# Redesigning a nanobody against a Bartonella DUF4926 protein

The target is a DUF4926 domain-containing protein from an unclassified Bartonella.

Target sequence: MKYKLFDIVVVLEDLETENLQKGERGTIIEIFSNPCIAYEVEFIDDRGVTFKQIPLLPTQISPWSSD

Starting nanobody, numbered sequentially rather than by an antibody scheme: QVQLVESGGGLVQAGGSLRLSCAASGRTSSISYMGWFRQAPGKEREFVAAIYWSFGFTYYADSVKGRFTISRDNAKNTVYLQMNSLKPEDTAVYYCAAEVNARRPRAAEDYNYWGQGTQVTVSS

The predicted pose of the binder on its target:
Amino acid sequence: MKYKLFDIVVVLEDLETENLQKGERGTIIEIFSNPCIAYEVEFIDDRGVTFKQIPLLPTQISPWSSD
Amino acid sequence: QVQLVESGGGLVQAGGSLRLSCAASGRTSSISYMGWFRQAPGKEREFVAAIYWSFGFTYYADSVKGRFTISRDNAKNTVYLQMNSLKPEDTAVYYCAAEVNARRPRAAEDYNYWGQGTQVTVSS
Repeated sequence: MKYKLFDIVVVLEDLETENLQKGERGTIIEIFSNPCIAYEVEFIDDRGVTFKQIPLLPTQISPWSSD
Repeated sequence: QVQLVESGGGLVQAGGSLRLSCAASGRTSSISYMGWFRQAPGKEREFVAAIYWSFGFTYYADSVKGRFTISRDNAKNTVYLQMNSLKPEDTAVYYCAAEVNARRPRAAEDYNYWGQGTQVTVSS
């Protein structure tokens, strides 16, 4: 059904208030169930430095496919 | 700019409870995380708790899980820290902080705005 820790996911739509764009890839590092199901996603830059870490709803992300 | 004002600190006996408040004003729409940090004399500032402003997801230091609860009142632009089962080790100046870049909620160095602090003293 849902994602698990360390899954790679992609942002489905721009999140303007958080300056996060559709297509950004991130890693699930925590799972919330309260107040609702959500995933803490860490986004890193090319140097491996975290530039964003926020909770995202299941509807805001999709699986990243590497084939 | 964001201004933060803490209140609710004081002296309390071990095992007691205290609720801290932090009222935010100014450009509060920019806030991603609100957090509480604490610093005891001779120690480094440490993370206590944080809340993701938009949806209320919460983060806790292991040392306070099960005893402290962070919550928010968005209508008042206020975050709360309910501290239960207080121990002498919880004695510190508690700081409210706001983070506006949606980076690391536990990292003090990522927080942009800080309150002046409120003293919490837990006696035996």

The structures and outcomes described here are all computed predictions, and no binding has been measured.

## 1. Y33->R

The CDR1 replacement Y33->R is computed to be favorable relative to the starting nanobody. Tyrosine hydrogen-bonds to the backbone of target Q53. Arginine keeps that bond and adds a salt bridge to target E40, which probably outweighs the loss of a backbone hydrogen bond from binder N101 to target K52. This mutant becomes the current lead.

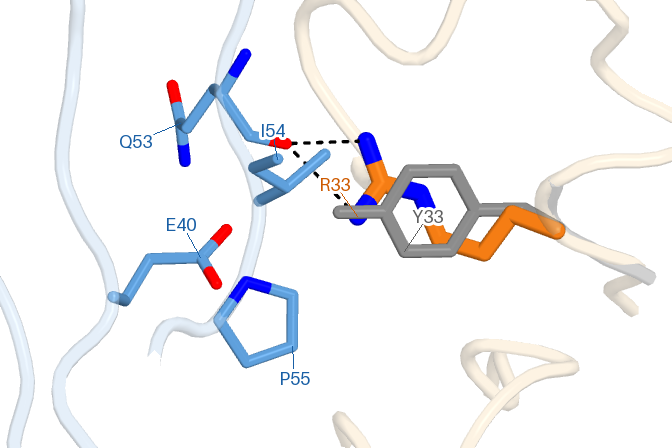
Y33->R near target E40 and Q53, with the old side chain gray, the new one orange and target residues blue. Each close-up shows one of several predicted models, with close polar atoms joined by dashes; the discussion ignores those that don't recur across predictions.

## 2. A102->H

In CDR3, A102->H is computed to be favorable and is carried forward. Both residues form a main-chain hydrogen bond with target Q53, but histidine also rests against target E18, K52 and I54. Covering surface that alanine cannot reach seems worth the cost, as binder S32 and Y52 lose their contacts with target E18.

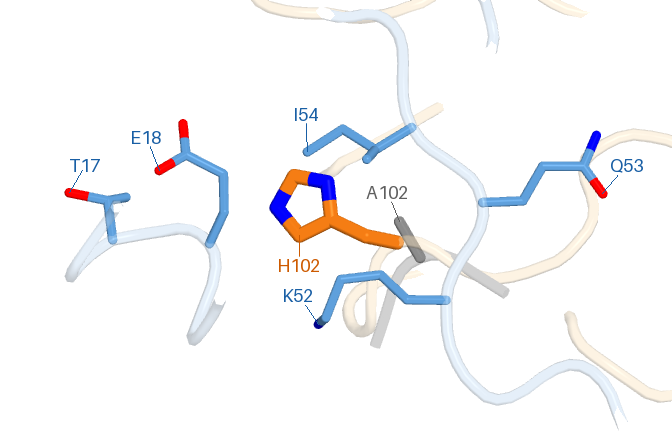
A102->H among target E18, K52, Q53 and I54.

## 3. T58->H + R104->W + R106->G

Together, T58->H + R104->W + R106->G are computed to be strongly unfavorable, and the mutant cannot be reliably placed on the target. In the current lead, T58 only grazes the target, R104 lies against target T50, and R106 forms a salt bridge with target E30. Losing both arginines plausibly hurts against an acidic partner, though their effects are not separated here.

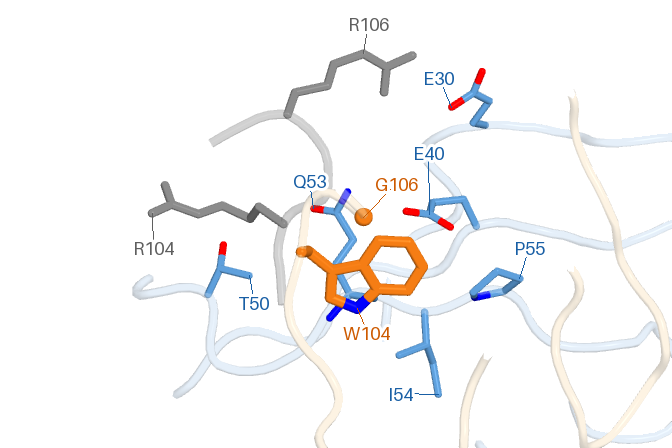
R104->W and R106->G, with target residues including E30 and T50.

## 4. Y52->F

Y52->F, in CDR2, is computed to be about neutral, so the current lead keeps its tyrosine. Either ring sits against target I54 and P55. The hydroxyl looks dispensable, perhaps because its hydrogen bond to target E18 is already absent with binder H102 in place.

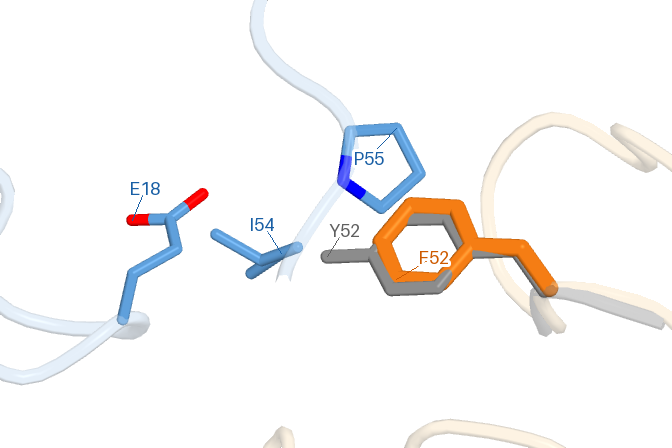
Y52->F beside target E18, I54 and P55.

## 5. Y59->E + R103->D + R106->S

The combination Y59->E + R103->D + R106->S is computed to be highly unfavorable, leaving no dependable binding geometry. In the current lead, Y59 contacts target F32 and hydrogen-bonds to target E40, R103 engages target T50 and F51, and R106 pairs with target E30. The mutant gives up these side chains and becomes much more negative, so repulsion from the target's glutamates is a likely contributor.

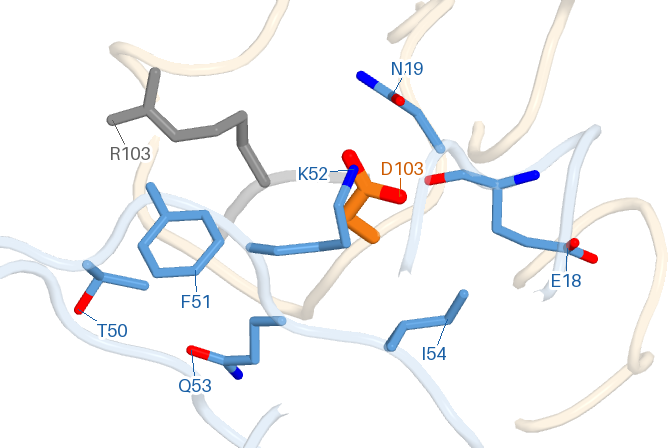
R103->D near target T50, F51 and K52, with the mutant overlaid on the earlier design's pose.

## 6. F57->E + T58->Y + P105->E

For F57->E + T58->Y + P105->E, the computed effect is strongly unfavorable, and no convincing complex emerges. Binder F57 normally nestles among target F32, N34, P35, C36, A38 and P55, while binder P105 leans on target Q53 and binder T58 is peripheral. A carboxylate probably suits that largely nonpolar patch poorly, although the other replacements may share the blame.

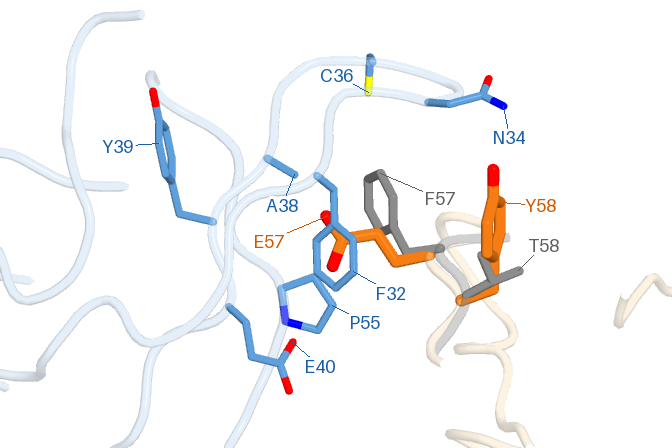
F57->E and T58->Y near target F32, A38 and P55, superimposed on the earlier design's pose.

## 7. Y52->A + H102->Y + R106->L

Y52->A + H102->Y + R106->L is computed to be very unfavorable. Binder A52 loses target I54 and only brushes P55, and binder L106 cannot maintain the salt bridge to target E30. Binder Y102 keeps the main-chain bond to target Q53 but trades target K52 for P55.

Elsewhere, binder N101 regains its bond to target K52, while binder R103 loses its bond to the backbone of target T50. The missing ring and charge pair are both plausible causes of the decline.

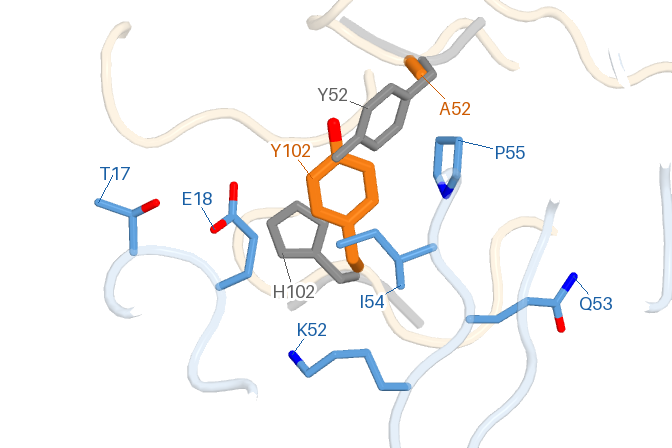
H102->Y and Y52->A around target E18, I54 and P55.

## 8. Y59->F

On its own, Y59->F is computed to be strongly unfavorable, with no trustworthy placement of the nanobody. Tyrosine lies against target F32 and E40 and hydrogen-bonds to the latter. Phenylalanine lacks only the hydroxyl, which suggests that this bond is important. The same replacement is tolerated at binder position 52, where the hydroxyl has no steady partner.

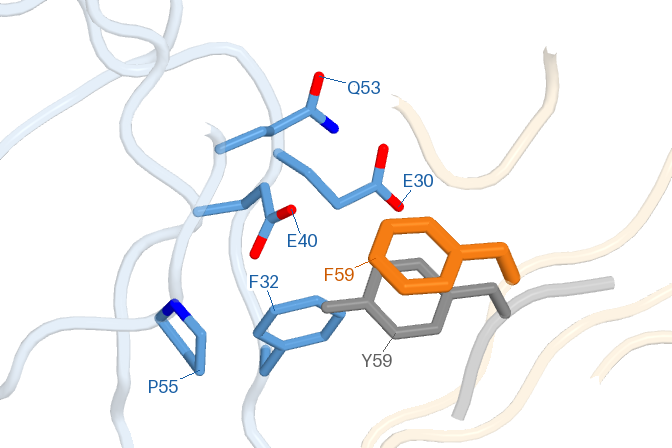
Y59->F next to target F32 and E40.

## 9. F57->R

The computed effect of F57->R is highly unfavorable. The phenyl ring's contacts around target F32, A38 and P55 give way to an uncertain binding mode. This single replacement supports the idea that a flexible, charged side chain is a poor match for the patch.

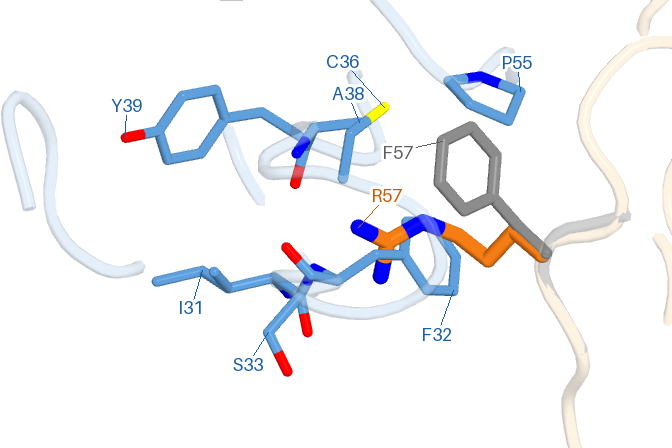
F57->R near target F32, C36, A38 and P55, with the mutant placed in the earlier design's pose.

## 10. F57->S + T58->S + P105->V

F57->S + T58->S + P105->V is computed to be very unfavorable, and its position on the target is unresolved. Serine is too small to cover the surface under binder F57, a likely problem. Disturbing binder P105's contact with target Q53, or binder T58's marginal ones, could also contribute.

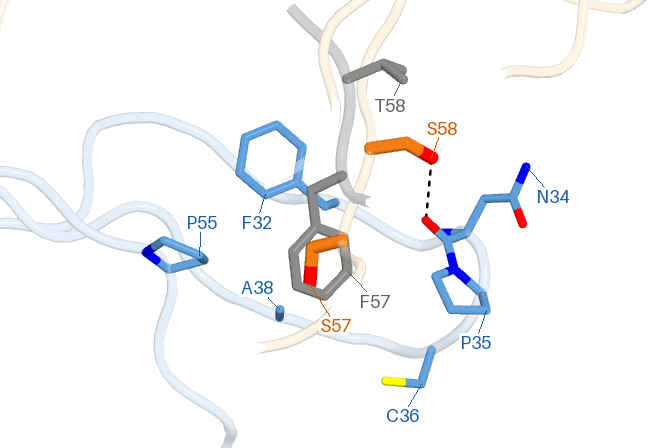
F57->S and T58->S by target F32, P35 and A38.

## 11. Y52->L

With Y52->L, the outcome is computed to be strongly unfavorable. Leucine retains contact with target P55 but not I54, and binder F55 also comes away from target L57. A branched aliphatic side chain apparently cannot reproduce the reach and flat face of the ring.

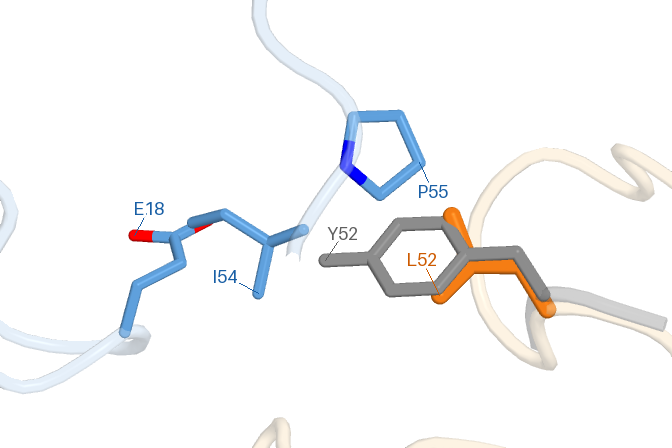
Y52->L facing target I54 and P55.

## 12. R33->Y + H102->G + P105->R

Combining R33->Y + H102->G + P105->R is computed to be highly unfavorable and yields no reliable complex. Tyrosine cannot form the salt bridge to target E40, glycine has no side chain to lay against target E18, K52 and I54, and the proline beside target Q53 is gone. Giving up both earlier gains probably explains part of the loss, and CDR3 may also become more flexible.

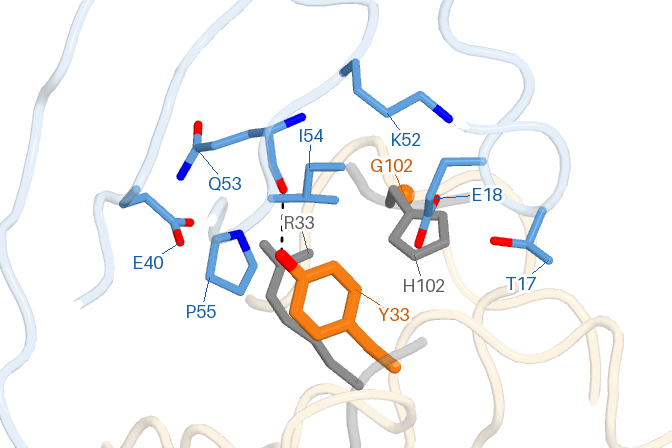
H102->G and R33->Y with target E18, E40, K52 and Q53.

## 13. F57->Y

F57->Y is computed to be unfavorable. Tyrosine preserves most of the ring's contacts and exchanges packing against target C36 for a hydrogen bond to its backbone, while binder F55 loses target L57. The new bond may not repay the cost of accommodating a hydroxyl and stripping away its water.

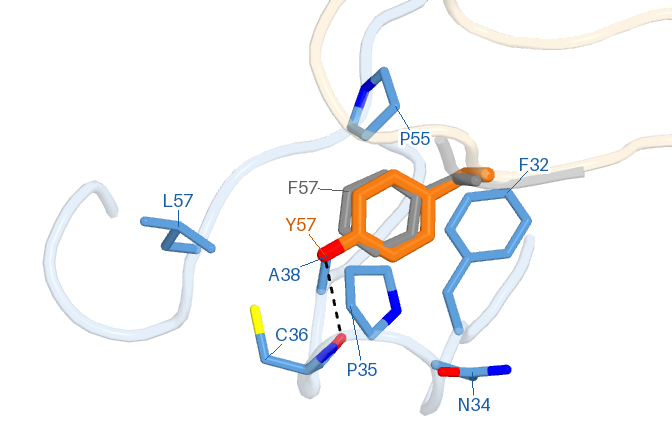
F57->Y among target F32, C36, P55 and L57.

## 14. F57->H

For F57->H, the result is computed to be strongly unfavorable. Histidine also hydrogen-bonds to the backbone of target C36 and still meets target F32, P35 and A38, but loses target N34 and P55. Broad nonpolar coverage seems to matter more here than an added polar bond.

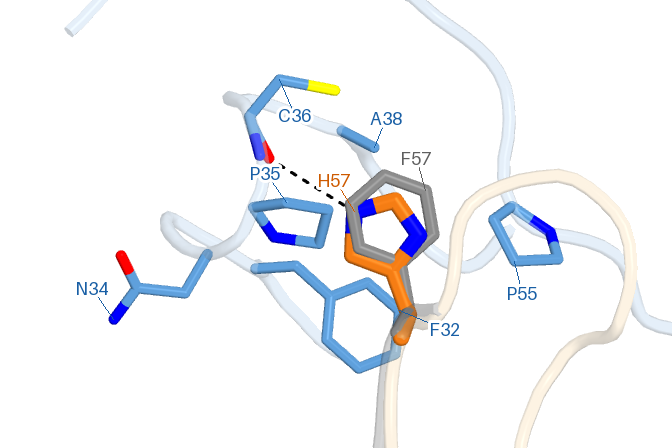
F57->H beside target F32, P35, C36 and A38.

## 15. W53->M + S54->P + F55->M

W53->M + S54->P + F55->M is computed to be favorable, and this mutant becomes the current lead. Binder positions 53 and 54 have no persistent target contact before or after. Whereas binder F55 rests on target L57, methionine only skims target P35, C36 and L57, and binder P105 loses its contact with target Q53.

These contacts do not explain the gain. Proline might help shape CDR2, but no mutant isolates it.

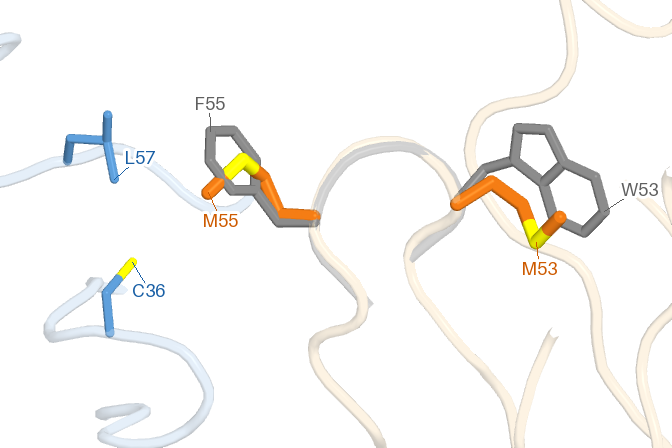
F55->M and W53->M with target C36 and L57.

## 16. Y52->N

Against the current lead, Y52->N is computed to be unfavorable. Asparagine touches target P55 but loses I54. In CDR3, H102 gains a hydrogen bond to target E18 and leaves target K52, while binder N101 and P105 recover their contacts with target K52 and Q53, respectively. These adjustments may explain why the penalty is milder than leucine's, although the two mutants have different parents.

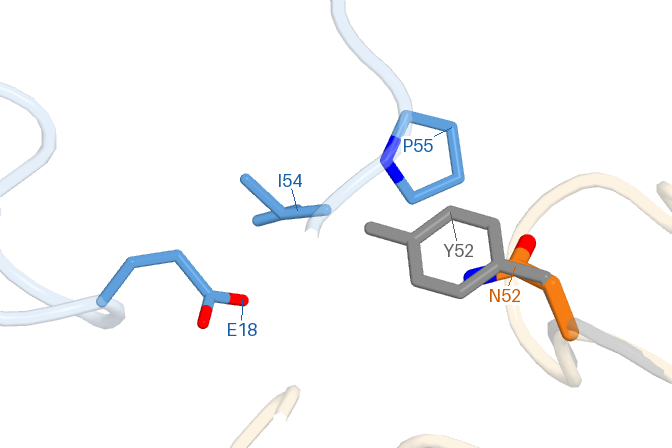
Y52->N near target E18, I54 and P55.

## 17. F57->G + R104->S + R106->P

The set F57->G + R104->S + R106->P is computed to be very unfavorable, with no well-defined docking. It removes the ring beside target F32, the side chain against target T50 and the charge paired with target E30. Other mutants make binder position 57 a suspect, but the contributions cannot be separated.

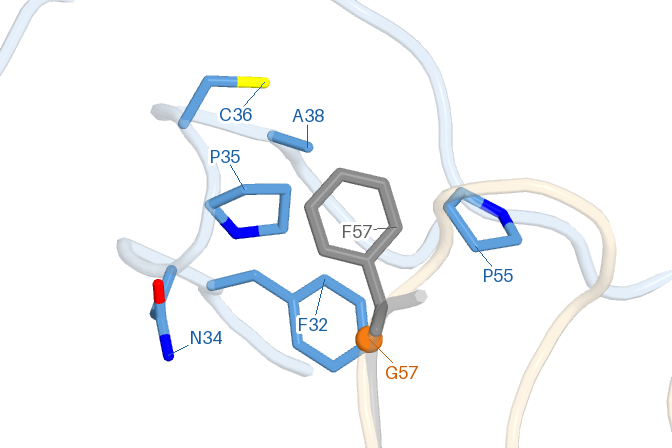
F57->G near target F32, A38 and P55, overlaid on the earlier design's pose.

## 18. R106->S

Taken alone, R106->S is computed to be unfavorable, so arginine stays. Serine makes no lasting target contact, and renewed contact between binder P105 and target Q53 apparently does not make up for the lost salt bridge to target E30. The penalty is smaller than in mutant 5, suggesting that the other replacements there add to the damage.

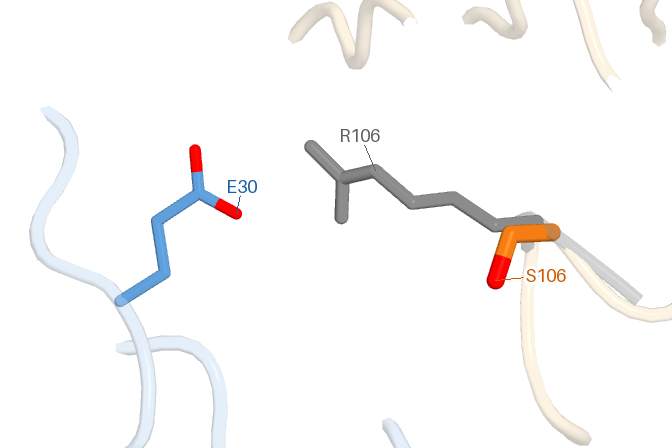
R106->S opposite target E30.

## The final design and what the target wants

The best design carries Y33->R + W53->M + S54->P + F55->M + A102->H. It is computed to be far more favorable than the start, and its interface is predicted with confidence.

Final sequence: QVQLVESGGGLVQAGGSLRLSCAASGRTSSISRMGWFRQAPGKEREFVAAIYMPMGFTYYADSVKGRFTISRDNAKNTVYLQMNSLKPEDTAVYYCAAEVNHRRPRAAEDYNYWGQGTQVTVSS

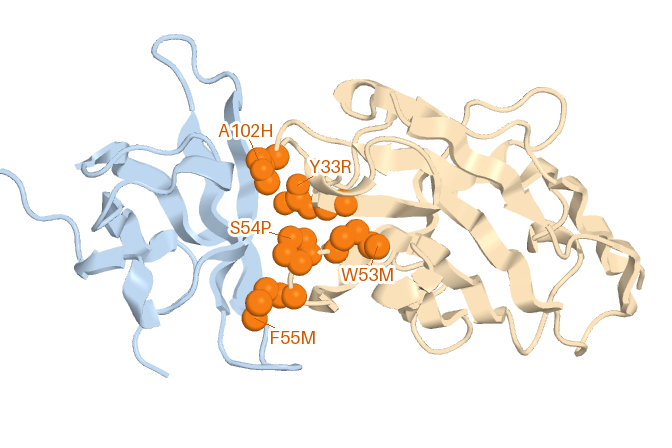
The final complex, with the target pale blue, the binder pale orange and side chains that differ from the start as orange spheres.

The predictions favor a binder that pairs with the target's strand glutamates: arginine at 33 and a hydroxyl-bearing tyrosine at 59 for target E40, and arginine at 106 for target E30. They also favor rings over the neighboring surface. That means phenylalanine at binder 57 for the patch around target F32 and A38, tyrosine or phenylalanine at binder 52 for target I54 and P55, and histidine rather than alanine at binder 102 for target E18, K52 and I54.

Binder R103 and R104 contact target F51 and T50, though neither is tested alone. Binder M53, P54 and M55 are favored as a group despite little direct contact.

The predictions argue against more polar or charged residues at binder 57, nonaromatic residues at 52, and removing the hydroxyl at 59 or the arginine at 106.